Engineer: The target is GDP-mannose pyrophosphatase: MKNPWQTKNSKTIYENAWIKLEHHDVVIPSGKDGVYGKVCFKNKAIGIIPIDKEGNTWLVGQYRYTLNAYSLEIPMGGGPINEDFLDSAKRELKEETGLTAEKWTKIMTIHTSNSVTDEEGFIYLAEELTKGETEFEETEQLEIVKLPLSLAVQKVMEGEITDAISIAGLLKVAKMFNL

The starting minibinder is: GREALRALVVELGPDANGRAAASITFFDDEEWNSDPNFQELQRLVAQGRFDAARRRASELLAAARSENDAIAYRMTLRGIRTADESVRARARYQ

Co-folded model of the target and the binder:
């Protein structure tokens, strides 16, 4: 199918280290002139679901500025496009939980809000875990929650976890492990 | 050395009696984990006495004389809530 959209021009409205907001003058699929606001992400979103031999996983709780609320999520961080995303996943897992893992499986690609942004996320399953030291970021005050994977999935089902990448990853792993 | 921000670890214990014990611990902060007031909260949480733990942590927060103590008690109150909700969710799931 041919892409029915045409970009006539674009300009940057706002930009910082993480995002760029663009205004596009476009030809919409009907053939008429229109406008489109696009939020471009400078990094990929990398999520990790660590699972130990006993069936436990780890969640990270923190205050999220954009939500004005506390959020319980899978370990997650930014993956710069000039870095191997598996290396990003390993770094983020260690930084937020102190864990390392010997077995890694990419289980999902996700786009978080296609009508607004090009944000792309990758979700990894991390197994064969080893505890190590943690290197928290300067601005973080974190809750680290070790719990049965089945309970993390229940938190998704009951609406306690609302982060889309966390929901998608946990439900996929639930299906993979017949939970 | 690296500057570390405080992290509170919440861990659900084994469900030996149909109710899970839980633990709260500050990561790599031996001084705080040795504080008698925090250890009282740890014991209440381990016993599943979440309402008592919440009340006591709220009293300690209100009496806190430093911002560092206030931050620690706010994190602790969040952790007690997480433990409580997780133990209750486990009971509903099983």
């Amino acid at each position: 199918m041919k892409n029915p959209w045409q970009t006539k021009n674009s300009k940057t409205i706002y930009e910082n280290a993480w995002i760029k907001l663009e205004h596009h003058d476009v030809v919409i699929p009907s053939g008429k002139d229109g406008v489109y606001g696009k939020v471009c992400f400078k990094n990929k979103a990398i999520g990790i679901i660590p699972i130990d031999k006993e069936g436990n996983t780890w969640l990270v709780g923190q205050y999220r500025y954009t939500l004005n609320a506390y959020s319980l999520e899978i370990p997650m961080g930014g993956g710069p496009i000039n870095e191997d995303f598996l290396d990003s996943a390993k770094r983020e897992l260690k930084e937020e939980t102190g864990l390392t893992a010997e077995k890694w499986t990419k289980i999902m690609t996700i786009h978080t809000s296609n009508s607004v942004t090009d944000e792309e996320g990758f979700i990894y399953l991390a197994e064969e875990l080893t505890k190590g030291e943690t290197e928290f970021e300067e601005t973080e005050q974190l809750e680290i929650v070790k719990l049965p994977l089945s309970l993390a999935v229940q938190k998704v089902m009951e609406g306690e976890i609302t982060d889309a990448i966390s929901i998608a990853g946990l439900l996929k792993v639930a299906k993979m492990f017949n939970l | 050395g690296r500057e570390a921000l405080r992290a509170l670890v919440v861990e659900l214990g084994p469900d030996a009696n149909g109710r899970a014990a839980a633990s709260i611990t500050f990561f790599d902060d031996e001084e705080w984990n040795s504080d008698p007031n925090f250890q009282e909260l740890q014991r209440l949480v381990a016993q599943g006495r979440f309402d008592a733990a919440r009340r006591r942590a709220s009293e300690l927060l209100a009496a806190a004389r430093s911002e560092n103590d206030a931050i620690a008690y706010r994190m602790t109150l969040r952790g007690i809530r997480t433990a409580d909700e997780s133990v209750r969710a486990r009971a509903r799931y099983q």

Analyst: All structures and binding effects discussed here are computed, not measured.

Engineer: Assume R6G is introduced into the binder. Is binding predicted to drop?

Analyst: No, it's predicted to rise, and this mutant becomes the parent. Either residue in this loop makes a backbone hydrogen bond with target Leu142, while binder Leu5 loses contact with target Glu140. The contacts don't explain the gain.

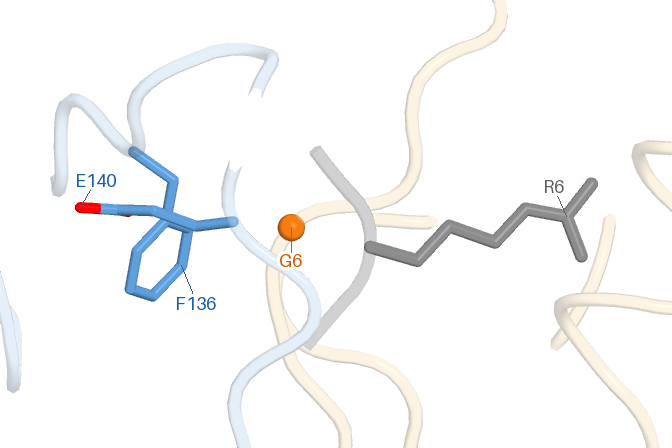
R6G near target Phe136 and Glu140, with the old side chain gray, the new orange and target residues blue. Throughout, dashed lines are the polar contacts of just the one model drawn; a bond that most other predictions lack is treated as absent in the text.

Engineer: How does L12I+R90L stack up against the parent?

Analyst: Ahead in predicted binding, so both carry forward. In the binder's first strand, Ile12 keeps the backbone bond to target Lys146 and contact with Leu147. In its fourth helix, Leu90 only grazes target Pro148 and Leu151, whereas arginine rested against Leu151. That nonpolar patch may prefer an uncharged neighbor, but neither replacement is isolated.

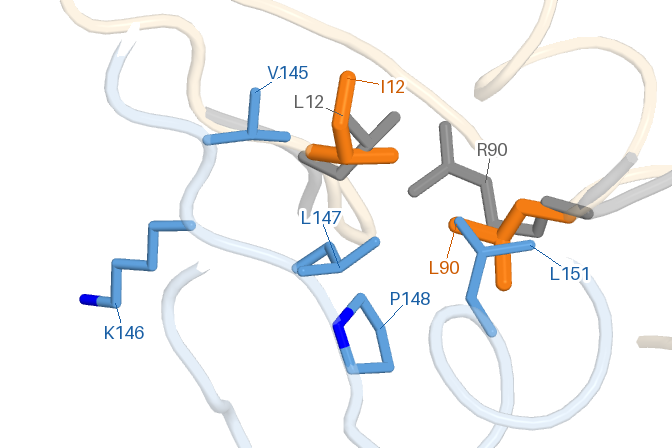
L12I+R90L beside target Lys146, Leu147, Pro148 and Leu151.

Engineer: Rate A7V+L90R as positive, negative or null for affinity.

Analyst: Strongly negative, by prediction, so the parent stays. In the binder's strand, Val7 keeps target Phe136 and Ile144 but loses Leu142, and binder Val9 and Phe27 both lose target Ile144. Branched valine may disturb the fit, though arginine's return beside the nonpolar patch could also cost.

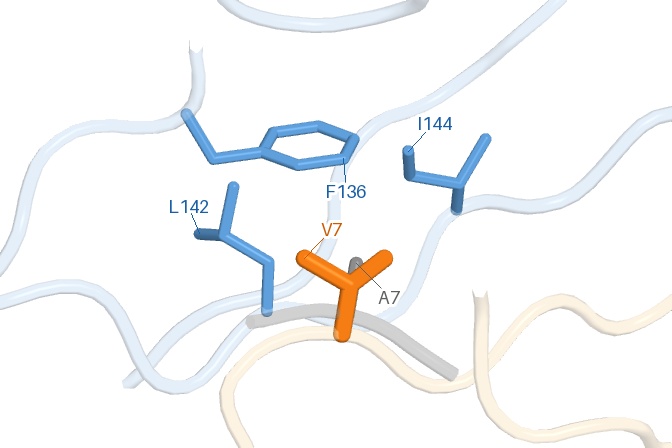
A7V among target Phe136, Leu142 and Ile144.

Engineer: Suppose I12V goes in. Is binding expected to fall?

Analyst: No, it's expected to stay level, and the parent stands. Valine keeps the backbone bond to target Lys146 but no longer reaches Leu147, while binder Glu11 gains a salt bridge to that lysine.

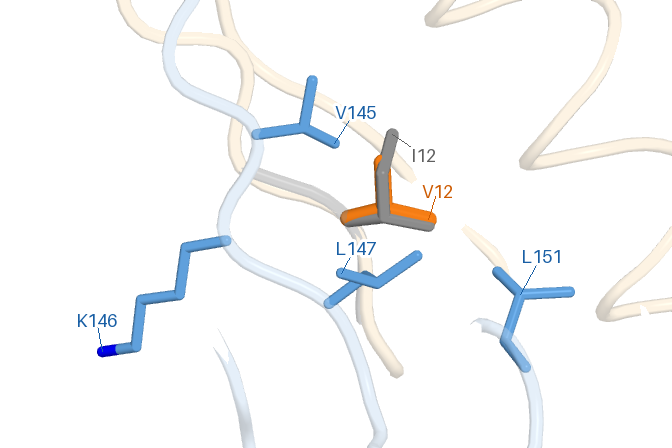
I12V beside target Lys146, Leu147 and Leu151.

Engineer: How does L8M compare with the parent?

Analyst: Roughly level in predicted binding, so it isn't kept. Both residues hydrogen-bond to target Leu142 and Ile144 through the backbone, which probably makes the side chain secondary.

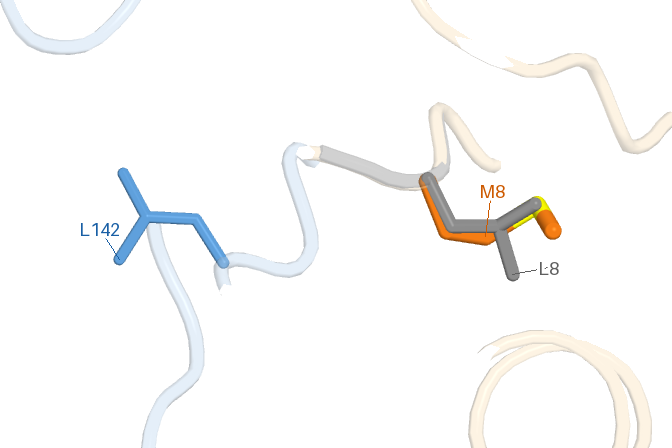
L8M beside target Leu142.

Engineer: Is A89L+L90Y+Y93M positive, negative or null for affinity?

Analyst: Positive, the predictions say, making this the new parent. All three sit in the binder's fourth helix. Where alanine only brushed target Leu151, leucine lies against Leu151, Gln154, Lys155 and Glu158. Binder Tyr90 settles onto target Pro148 and Leu151. Binder Met93 gives up a hydrogen bond to target Glu158 but adds Ser150 and Leu151 to its Gln154 contact. Fuller coverage of this target helix plausibly helps, with the credit shared.

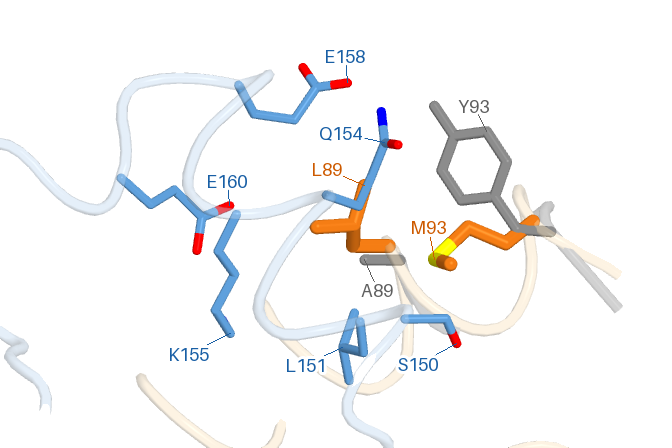
A89L+Y93M against target Ser150, Leu151, Gln154, Lys155 and Glu158.

Engineer: With G6R+T82R, is binding predicted to drop?

Analyst: No, it's predicted to hold steady, and neither is adopted. Binder Arg6 adds contact with target Phe136. In the fourth helix, binder Arg82 trades threonine's hydrogen bond to target Glu143 for salt bridges with Glu143 and Glu160, but approaches the target's positive Lys155. Gains and costs may cancel.

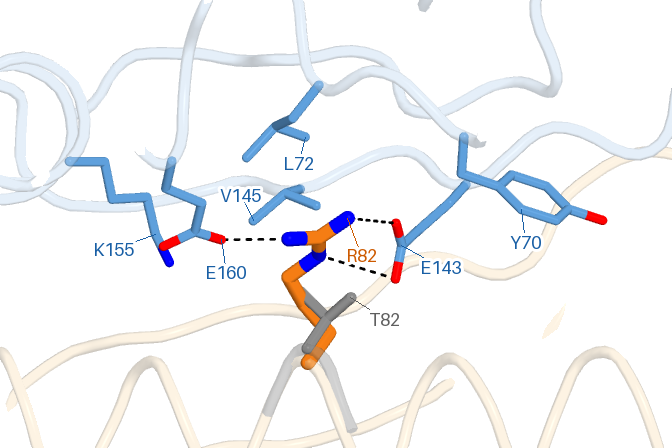
T82R near target Leu72, Glu143, Lys155 and Glu160.

Engineer: Where does A7S stand against the parent?

Analyst: About even in modelled binding, so alanine stays. Serine retains target Leu142 and Ile144 while losing Phe136, suggesting that a small polar residue also fits.

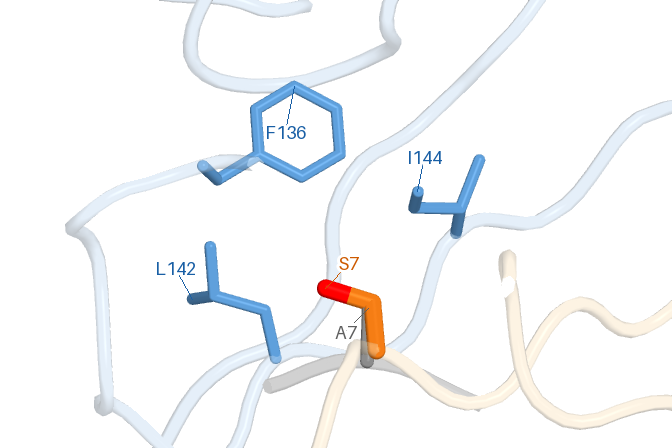
A7S among target Phe136, Leu142 and Ile144.

Engineer: Rate I12V+M93H for affinity.

Analyst: Null is the prediction, leaving the parent unchanged. Binder Val12 loses target Leu147 but keeps Leu151. Binder His93 loses target Ser150 and Leu151 but hydrogen-bonds to Gln154, perhaps compensating.

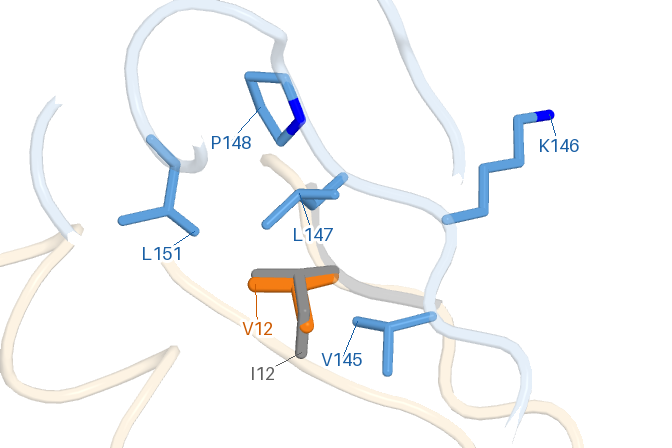
I12V near target Lys146, Leu147 and Leu151.

Engineer: Assume R92H is made. Is binding predicted to weaken?

Analyst: No, it's predicted to stay level, and arginine remains. This helix residue only skims target Glu158, and histidine makes no lasting contact, so there seems little to lose.

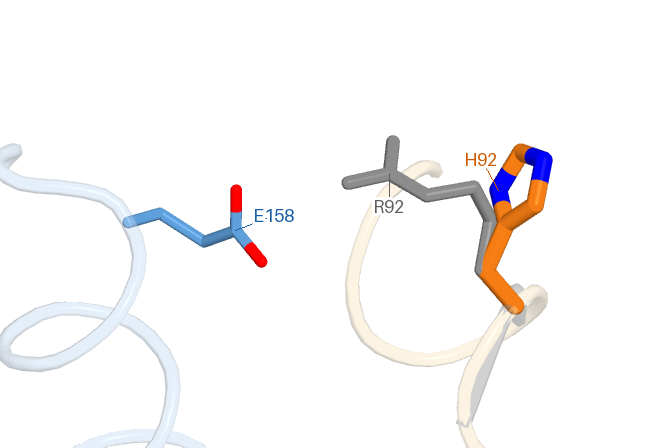
R92H near target Glu158.

Engineer: How does A20P stack up?

Analyst: Roughly level with the parent in computed binding, and not retained. Neither alanine nor proline at this position in the binder's second strand steadily touches the target.

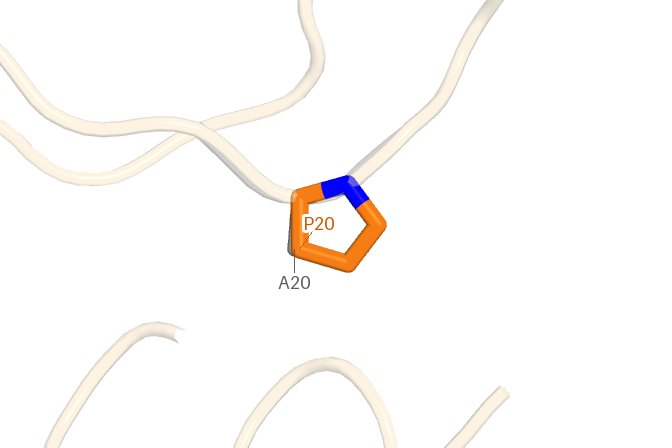
A20P, with no target residue close enough to draw.

Engineer: Positive, negative or null for A7F+F27S+L89H?

Analyst: Negative for predicted affinity, so it's set aside. Binder Phe7 loses target Phe136. Binder Phe27, in a loop, covered target Thr97, Thr134, Phe136 and Ile144; serine just hydrogen-bonds to Thr134. Binder His89 exchanges contact with target Gln154 and Lys155 for hydrogen bonds to Glu158 and Glu160. The polar bonds may not repay the lost packing, but blame can't be assigned singly.

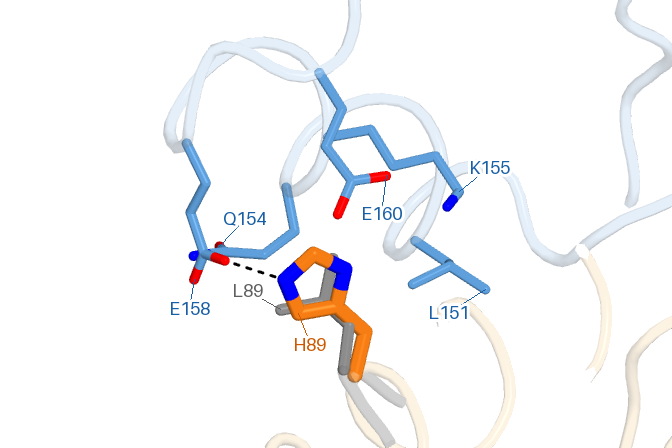
L89H among target Leu151, Gln154, Lys155, Glu158 and Glu160.

Engineer: Given V10Y+F27G+Y90M, is binding expected to drop?

Analyst: Yes, it's expected to drop sharply, and the parent stays. Binder Tyr10 keeps the strand's backbone bonds, hydrogen-bonds to target Glu143 and reaches Val145, which binder Thr82 loses. Binder Gly27 has no stable target contact, while Met90 still covers target Pro148 and Leu151. Crowding by tyrosine, a looser loop or both could be responsible.

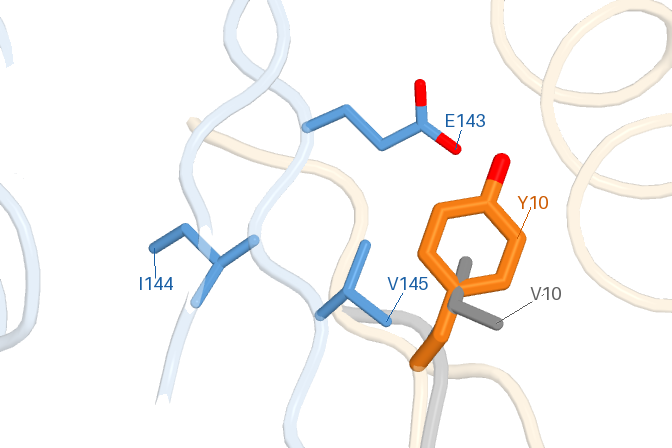
V10Y beside target Glu143, Ile144 and Val145.

Engineer: How does V9M+V10F+M93E fare against the parent?

Analyst: Far behind in predicted binding, so none is kept. Binder Met9 still touches target Ile144, while binder Glu93 retains only target Gln154. Binder Phe10 lies against target Glu143 and Val145, and binder Thr82 loses its packing against both. Again, a ring on the strand may crowd the binder's helix away.

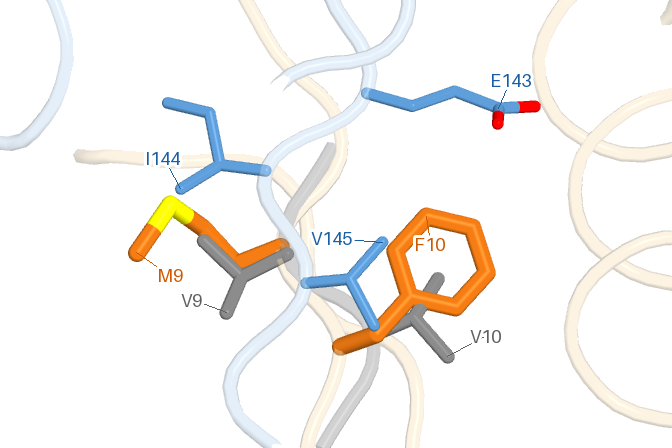
V9M+V10F beside target Glu143, Ile144 and Val145.

Engineer: How would you rate D28K+G79N for affinity?

Analyst: Negative, as modelled, so the parent holds. In the binder's loop, Lys28 turns a like-charge pairing with target Glu133 into a salt bridge. In its fourth helix, Asn79 hydrogen-bonds to target Glu143, which glycine scarcely reached. Both look favorable, so the contacts leave this loss unexplained.

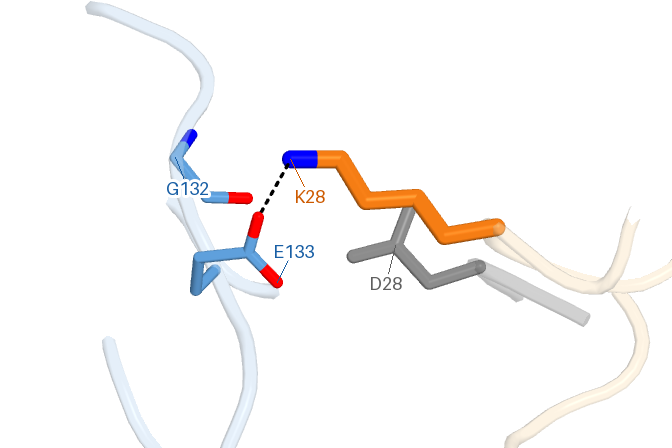
D28K near target Gly132 and Glu133.

Engineer: Suppose F27K+E40Q is introduced. Is binding predicted to fall?

Analyst: No, it's predicted to stay level, and neither carries forward. Binder Lys27 keeps only target Thr134, and position 40, in the binder's second helix, has no steady contact either way. The phenylalanine ring therefore seems dispensable, and its removal alone is unlikely to explain the earlier losses.

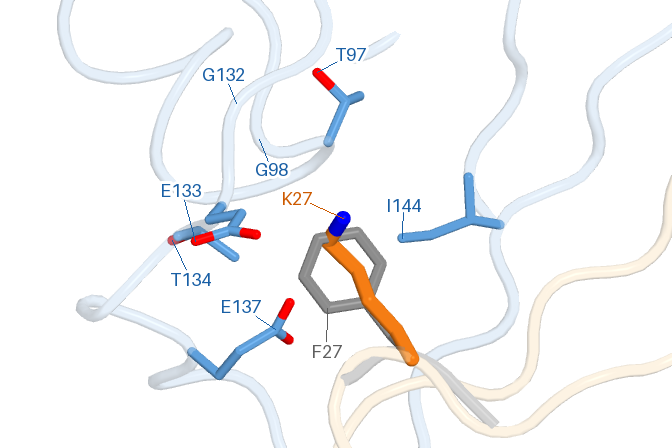
F27K near target Thr97, Thr134 and Ile144.

Engineer: How does L5F+E11L+D28L compare with the parent?

Analyst: Behind it in predicted binding, so it's dropped. The binder's loop residue 5 hardly meets target Glu140 either way. Binder Leu11 still touches target Lys146 but forfeits the salt bridge, and binder Leu28 removes the like charge near target Glu133 while making little contact. The lost bridge may matter, although L12I+R90L improves despite losing it.

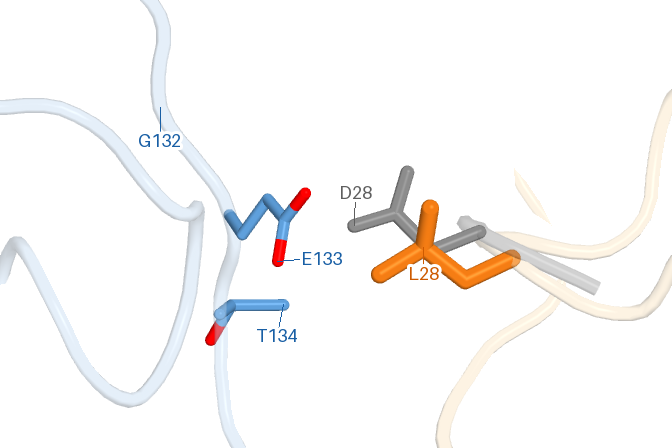
D28L near target Gly132, Glu133 and Thr134.

Engineer: Which design is best overall?

Analyst: The one carrying R6G+L12I+A89L+R90Y+Y93M, predicted to bind far better than the start: GREALGALVVEIGPDANGRAAASITFFDDEEWNSDPNFQELQRLVAQGRFDAARRRASELLAAARSENDAIAYRMTLRGIRTADESVRLYARMQ

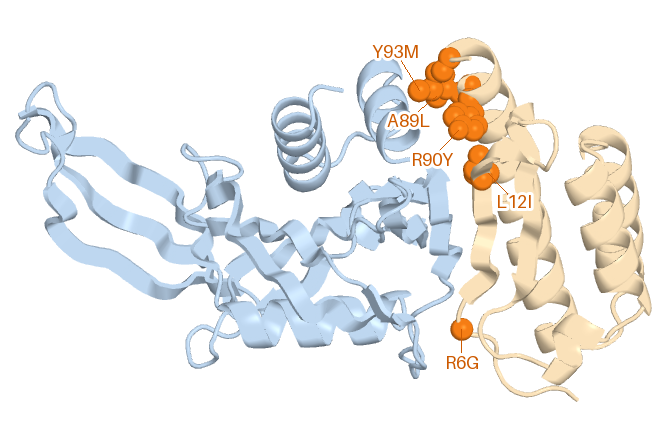
The final complex, with the target pale blue, the binder pale orange and side chains that differ from the start as orange spheres.

Engineer: What does this target want from a binder?

Analyst: The predictions favor backbone pairing between binder residues 6 to 12 and target Leu142, Ile144 and Lys146. Along that binder stretch, they favor glycine at 6, small alanine or serine at 7, compact valine at 10, and isoleucine or valine at 12. Glutamate at 11 complements target Lys146.

They also favor substantial, largely nonpolar side chains at binder positions 89, 90 and 93, covering the target surface around Pro148, Leu151 and Gln154. Leucine, tyrosine and methionine do this together.

In the binder, they caution against aromatic rings at 10, larger residues at 7 and arginine at 90, though each warning comes from combined replacements. Extra salt bridges and hydrogen bonds don't reliably improve predicted binding.